Scientist: The target is a cupin domain-containing protein from Klebsiella, possibly just one domain of it, and the binder is a nanobody.

Target sequence: GARPTGGAPQVAGAMIYGEPQDAFTCGLFSSTEGSFTMTYPFTEHATVLEGEVELTVAGGEPQRFAPGDSWFVKQGTEVEWKILTPRFVKHYLANVETR

Starting nanobody: EVQLVESGGGVVQPGGSLRLSCAASGFTFSTAIMYWYRQAAGIERELIASIISDVIPWYVDSVKGRFTISRDNSENTMYLQMNSLRAEDTGLYYCAALGDDDDDGGYDKYWGQGTLVTVSS

Computed backbone of the complex, before any changes:
Amino acid sequence: GARPTGGAPQVAGAMIYGEPQDAFTCGLFSSTEGSFTMTYPFTEHATVLEGEVELTVAGGEPQRFAPGDSWFVKQGTEVEWKILTPRFVKHYLANVETR
Amino acid sequence: EVQLVESGGGVVQPGGSLRLSCAASGFTFSTAIMYWYRQAAGIERELIASIISDVIPWYVDSVKGRFTISRDNSENTMYLQMNSLRAEDTGLYYCAALGDDDDDGGYDKYWGQGTLVTVSS
């Protein structure tokens, strides 16, 4: 089997609305090839603009997303990201559910 | 009880480096968004960096390329590596967290006491 690639992906963001500390935001996110796991600290709708990614919700099946595809992930969901292309770009809208 | 305790501040010359630490307890560190803010005298507290997971940092433009945020979930500790320091970086540096203490199921914002960084010749 293949060995994992070394190094973490290089990521970048550009805010369209809001600031990173705001509950409600939207913007662009880009990354190089790589993988990571995160528990979503916000609910997110996102659409792929460039590249491909595979998302696996904990306990579920992997799903592959390509340009024009969208997902919706609720706050608190653990997701494994696997960016499959040298460059990946999404547009996102995110909201933090607070007390 | 949630606690965020910053350390690593001090006096440094322009061009120098410092590494700040934020030791956290009382909430689920690994799922929290962690933040560094700074406050210069007479100015509102400014968000300068944040990190989701240990992979997704964000930086305000004035510190990009000079500061690096990181976290170690096994030690419940966040770091800020500050290089190429400038006089305008002088200020009180606060750790903050948006996280869940398991009380009511929602996320709350928590703050540290701050650590002082002075950049002077």

Where do they meet?

Colleague: The site spans strands bearing target F29, F36, M38 and V96, and loops bearing P20, Q21, P41, F42 and R99. Numbering runs sequentially along each chain, with no antibody scheme. All structures and outcomes here are computed predictions, not measurements.

Scientist: With the starting nanobody as the parent sequence, what does W58M in CDR2 do?

Colleague: It is predicted to weaken binding greatly. Binder W58 rests against target P20, and the methionine variant cannot be placed reliably. Proline rings stack well on aromatic faces, which a flexible methionine probably cannot imitate.

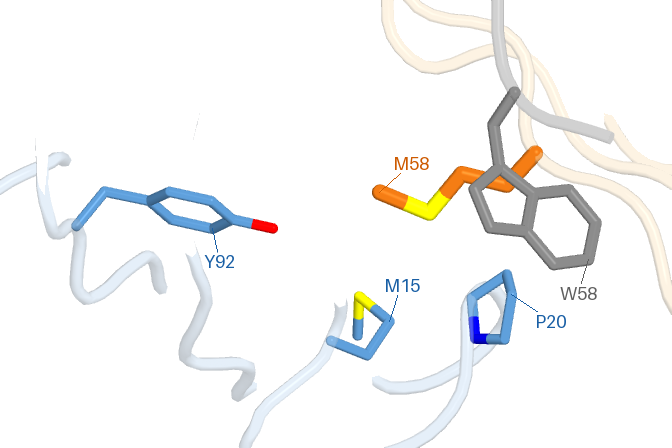
W58M is shown near target M15, P20 and Y92, with the old side chain gray, the new one orange and target residues blue. Throughout, dashed lines are the polar contacts of just the one model drawn; the text counts only contacts that most of the models share.

Scientist: What about Y35L in CDR1?

Colleague: That variant underperforms badly in silico. Binder Y35 lies against target Q21, and with leucine no dependable complex emerges. Leucine is shorter and wholly nonpolar, so it may be a poor partner for the glutamine.

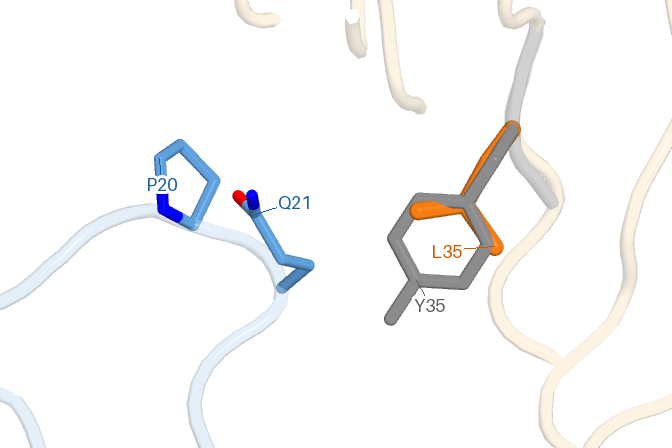
Y35L is overlaid on the parent pose beside target P20 and Q21.

Scientist: How does I56W in CDR2 fare?

Colleague: Predicted binding weakens sharply. Binder I56 nestles among target F29, F36 and M38, whereas the variant has no convincing placement. Tryptophan is also hydrophobic, but may be too bulky for this patch.

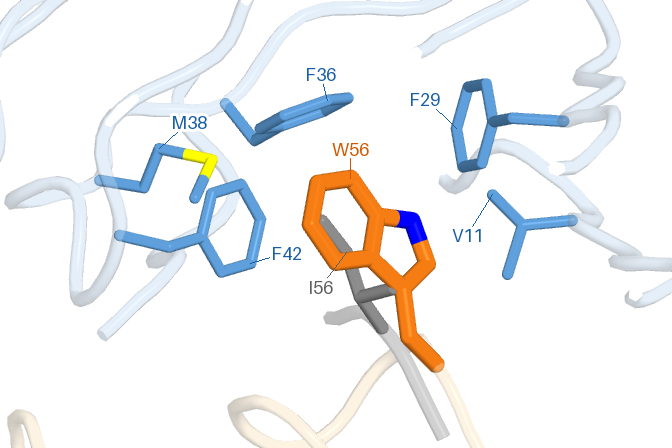
I56W appears among target V11, F29, F36, M38 and F42.

Scientist: And I52A, in the same loop?

Colleague: It underperforms by a wide margin in silico. Binder I52 contacts target P41 and F42, and alanine leaves the arrangement uncertain. Trimming to a methyl group probably sacrifices nonpolar packing against those rings.

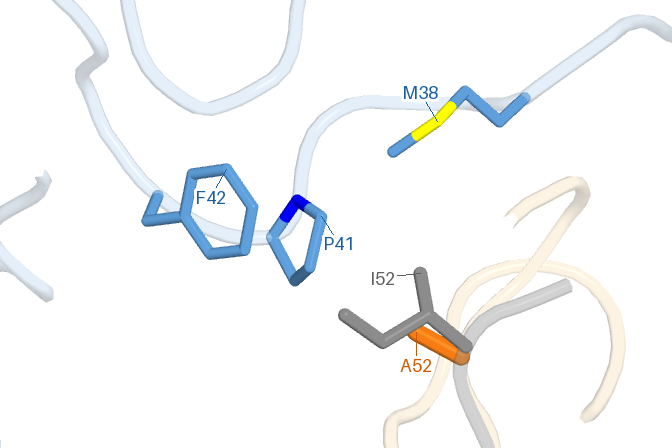
I52A is overlaid on the parent pose near target M38, P41 and F42.

Scientist: What happens with I56F?

Colleague: This substitution is predicted to weaken binding, though less severely than tryptophan. No trustworthy fit replaces isoleucine's contacts with target F29, F36 and M38. Both aromatic variants suggest that the patch prefers a compact aliphatic side chain.

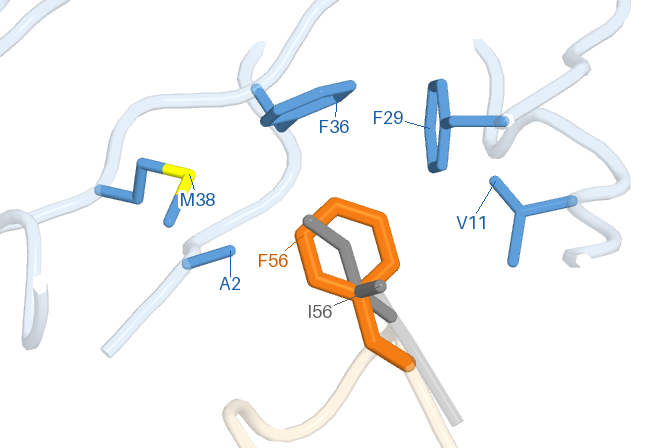
I56F is drawn with target A2, V11, F29, F36 and M38.

Scientist: What does S50Q in CDR2 do?

Colleague: It is predicted to strengthen binding, and joins the parent sequence. Serine only grazes target P20, while glutamine settles against it, plausibly through its longer reach. Elsewhere, binder D102 gains a salt bridge to target R99, which may contribute.

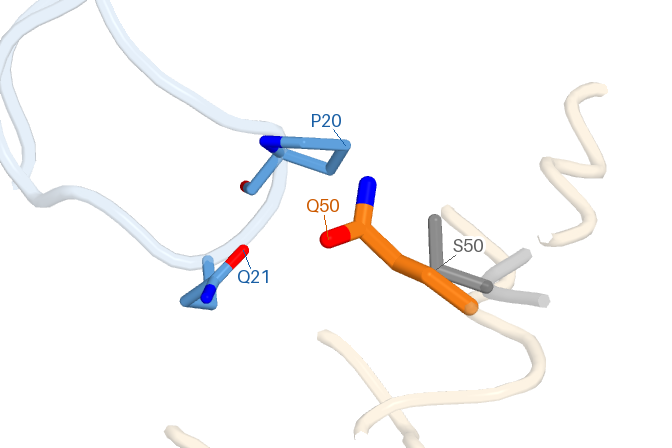
S50Q is shown beside target P20 and Q21.

Scientist: On that background, how about Y35Q?

Colleague: The variant underperforms heavily in silico. Tyrosine's contact with target Q21 gives way to an unresolved interface. Since neither polar glutamine nor nonpolar leucine replaces it, the ring's size and flat shape probably matter.

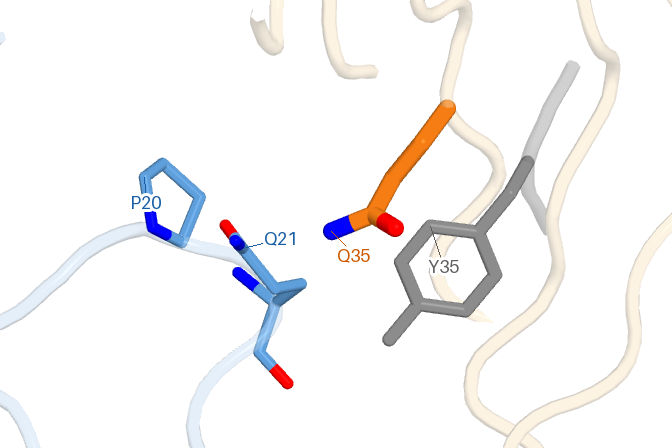
Y35Q appears next to target P20 and Q21.

Scientist: What about I52V+Y107W, spanning CDR2 and CDR3?

Colleague: Together they are predicted to weaken binding. Binder V52 keeps target M38 and P41 but loses F42. Binder W107 retains target P41, Q75 and a backbone hydrogen bond to R99, but loses V96 and the backbone bond to E97. Binder S53 and V55 pick up target A2, while the D102 salt bridge disappears. Losing F42 may hurt, but neither substitution is isolated.

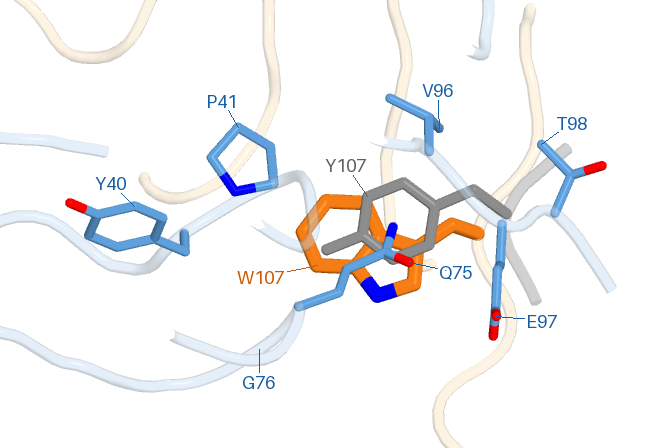
Y107W is shown with target residues including P41, Q75, V96 and E97.

Scientist: And Y107V+D108Y, both in CDR3?

Colleague: Modelled binding weakens greatly. In the parent sequence, Y107 lies against target P41, Q75 and V96, and D108 against target R99. The variant cannot be positioned with confidence. Removing either the ring at 107 or the negative charge near arginine could be responsible.

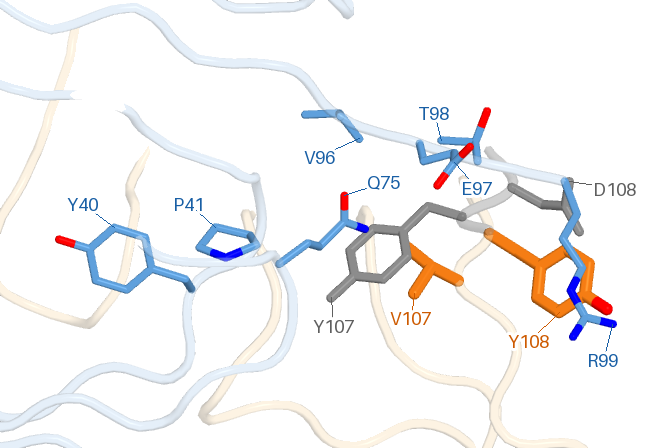
Y107V+D108Y is drawn near target P41, Q75, V96 and R99.

Scientist: How does S53R+D108E compare?

Colleague: It underperforms severely in silico. Binder S53, in CDR2, hydrogen-bonds to the backbone of target T37 and touches M38, while binder D108 meets target R99. The variant's contacts are uncertain. Arginine may crowd the serine's spot, or the longer glutamate may misplace its charge.

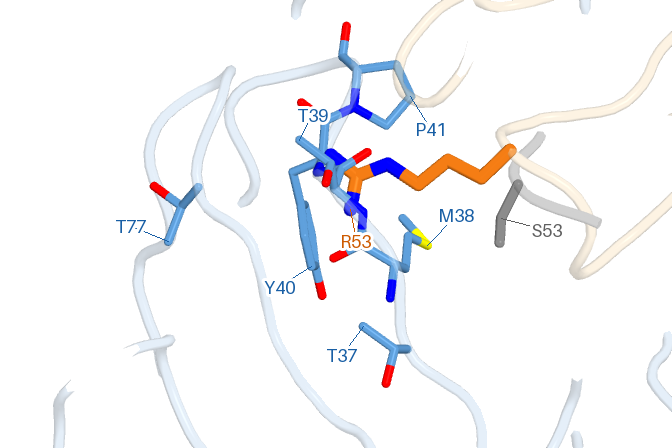
S53R is overlaid on the parent pose near target T37, M38 and T39.

Scientist: What does G105N in CDR3 change?

Colleague: Predicted binding stays about level, so the parent sequence keeps glycine. Glycine skims target Q75 and E97, and asparagine only brushes E97, T98 and R99, consistent with a peripheral position.

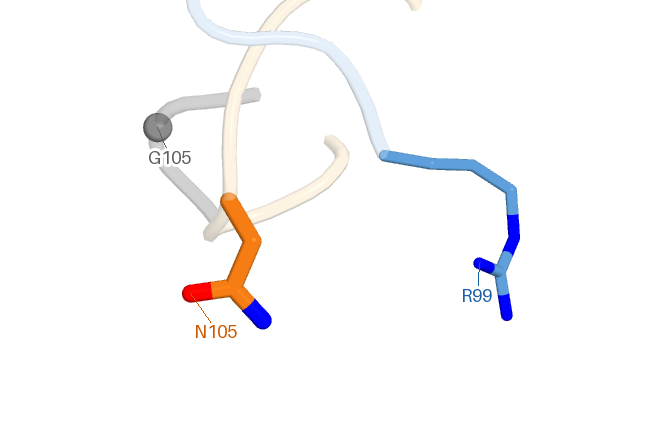
G105N is shown with target R99.

Scientist: What about T31S+Y107W, in CDR1 and CDR3?

Colleague: This pair strongly outperforms in silico and enters the parent sequence. Binder S31 contacts target T39, as threonine does. Binder W107 keeps target P41, Q75 and the backbone bond to R99, giving up V96 and the bond to E97. Binder D102 and D108 also lose their hold on target R99. These contacts do not explain the gain. Y107W also appears in the underperforming I52V pair, so the accompanying substitution matters, and neither change here earns sole credit.

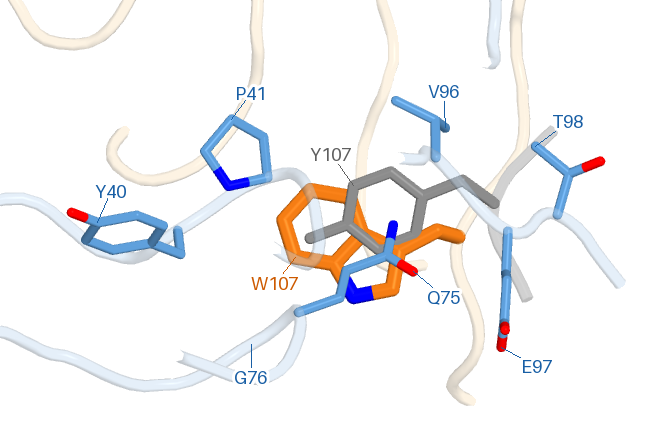
Y107W appears with target residues including P41, Q75, G76 and V96.

Scientist: How does V55G+W58Y in CDR2 do?

Colleague: It is predicted to weaken binding substantially. Binder V55 meets target F36 and binder W58 covers target P20, but the variant finds no reliable orientation. Glycine removes a side chain and may loosen the loop, while tyrosine offers a smaller ring; either could be costly.

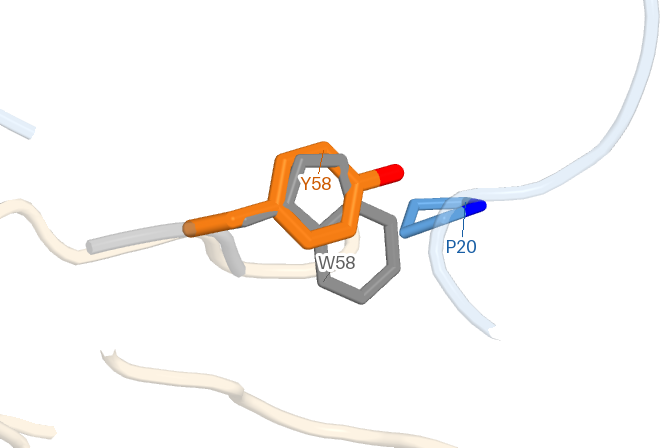
W58Y is overlaid on the parent pose beside target P20.

Scientist: And D100P in CDR3?

Colleague: It outperforms in silico and is carried into the parent sequence. Neither residue touches the target consistently, so contacts offer no explanation. Proline might stiffen the loop in a useful shape, or removing a charge might ease repulsion within this aspartate-rich stretch.

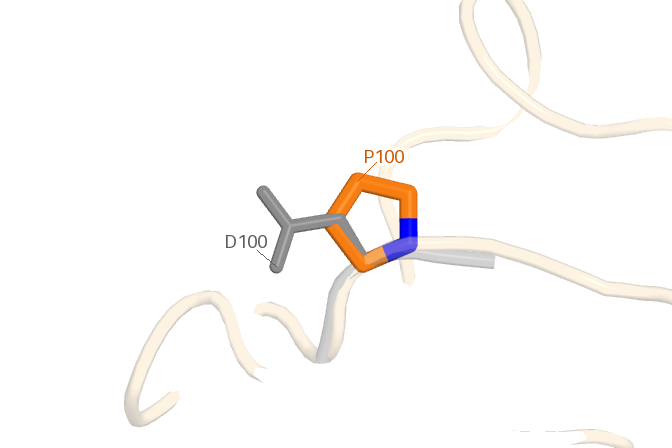
D100P is shown with no target residue close enough to draw.

Scientist: What happens with L98S, also in CDR3?

Colleague: Expected binding weakens drastically. Binder L98 sits against target V96, and serine yields no credible complex. A small polar side chain probably cannot replace that hydrophobic contact.

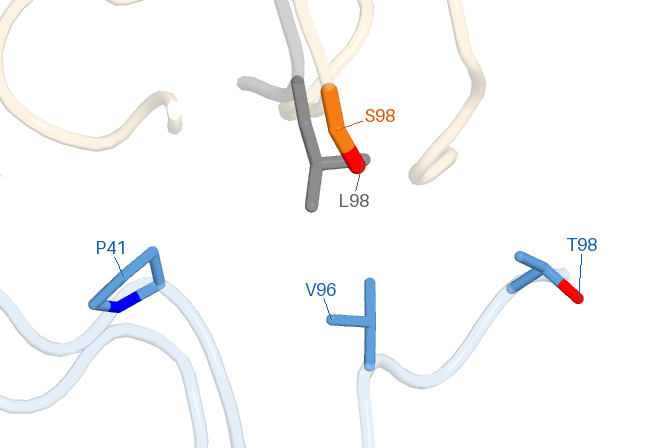
L98S is drawn with target P41, V96 and T98.

Scientist: How about P57K in CDR2?

Colleague: The variant roughly ties in silico, and proline stays. Binder P57 makes only glancing contact with target V11, and lysine makes none that persists, so little appears to be at stake.

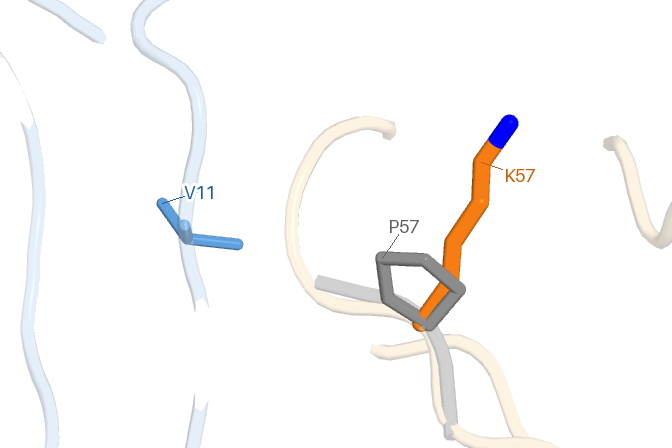
P57K appears near target V11.

Scientist: And nearby D54N?

Colleague: Predicted binding is essentially unchanged, leaving the parent sequence as it is. Aspartate just brushes target A2, and asparagine has no lasting partner. The negative charge seems dispensable here.

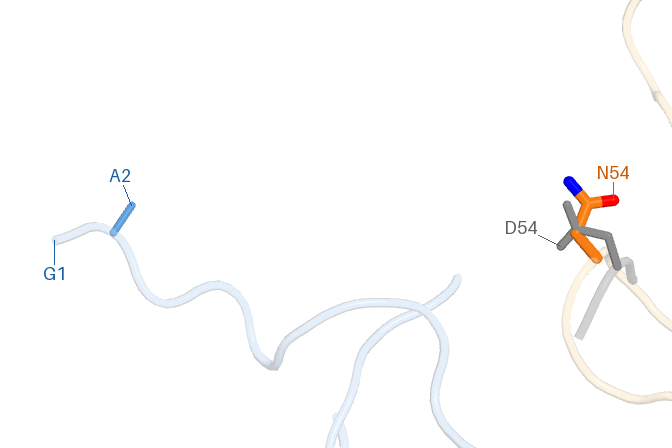
D54N is shown near target G1 and A2.

Scientist: What does Q50Y do?

Colleague: It underperforms dramatically in silico. Binder Q50 fits against target P20, whereas tyrosine leaves the docking in doubt. Taken with serine, this suggests room for a medium-length side chain but not a bulky ring.

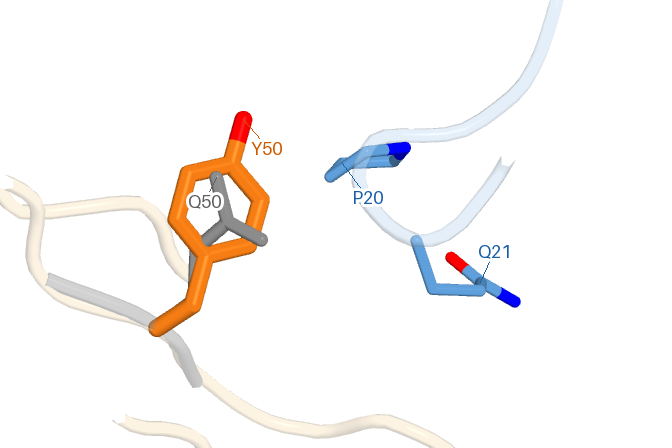
Q50Y is overlaid on the parent pose beside target P20 and Q21.

Scientist: Which variant ranks highest overall?

Colleague: The one carrying T31S+S50Q+D100P+Y107W, which far outperforms the starting nanobody in silico.

Its sequence: EVQLVESGGGVVQPGGSLRLSCAASGFTFSSAIMYWYRQAAGIERELIAQIISDVIPWYVDSVKGRFTISRDNSENTMYLQMNSLRAEDTGLYYCAALGPDDDDGGWDKYWGQGTLVTVSS

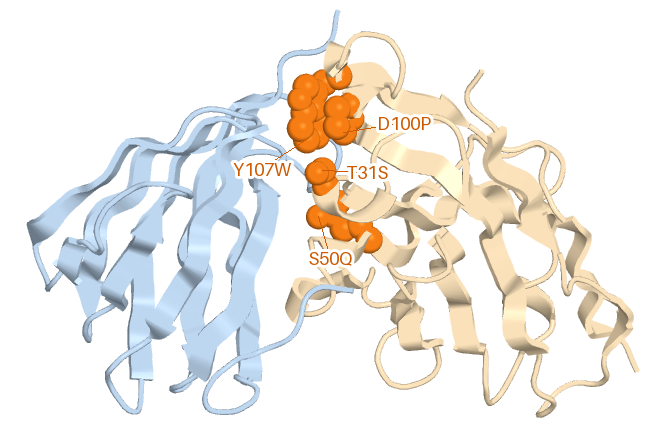
The whole final complex shows the target in pale blue and the binder in pale orange, with side chains that differ from the start as orange spheres.

Scientist: So what does this target want from a binder?

Colleague: The predictions favor closely sized side chains over its prolines and hydrophobic patches. Around target P20 and Q21, that means aromatic W58 and Y35 on the binder, with medium-length Q50. Aliphatic binder residues cover the nonpolar surfaces: I52 at target P41 and F42, I56 at F29, V55 at F36, and L98 at V96.

Binder W107, favored together with S31, lies against target P41, Q75 and G76 and forms a backbone hydrogen bond with R99. That arginine also makes salt bridges with binder D101, D104 and D108, though their separate value is untested. Proline is favored at binder position 100 despite lacking steady contact, and positions 54, 57 and 105 tolerate the substitutions tried.

The predictions argue against aromatic bulk at binder positions 50 and 56, removing the rings at 35 and 58, and cutting back the hydrophobic side chains at 52 and 98.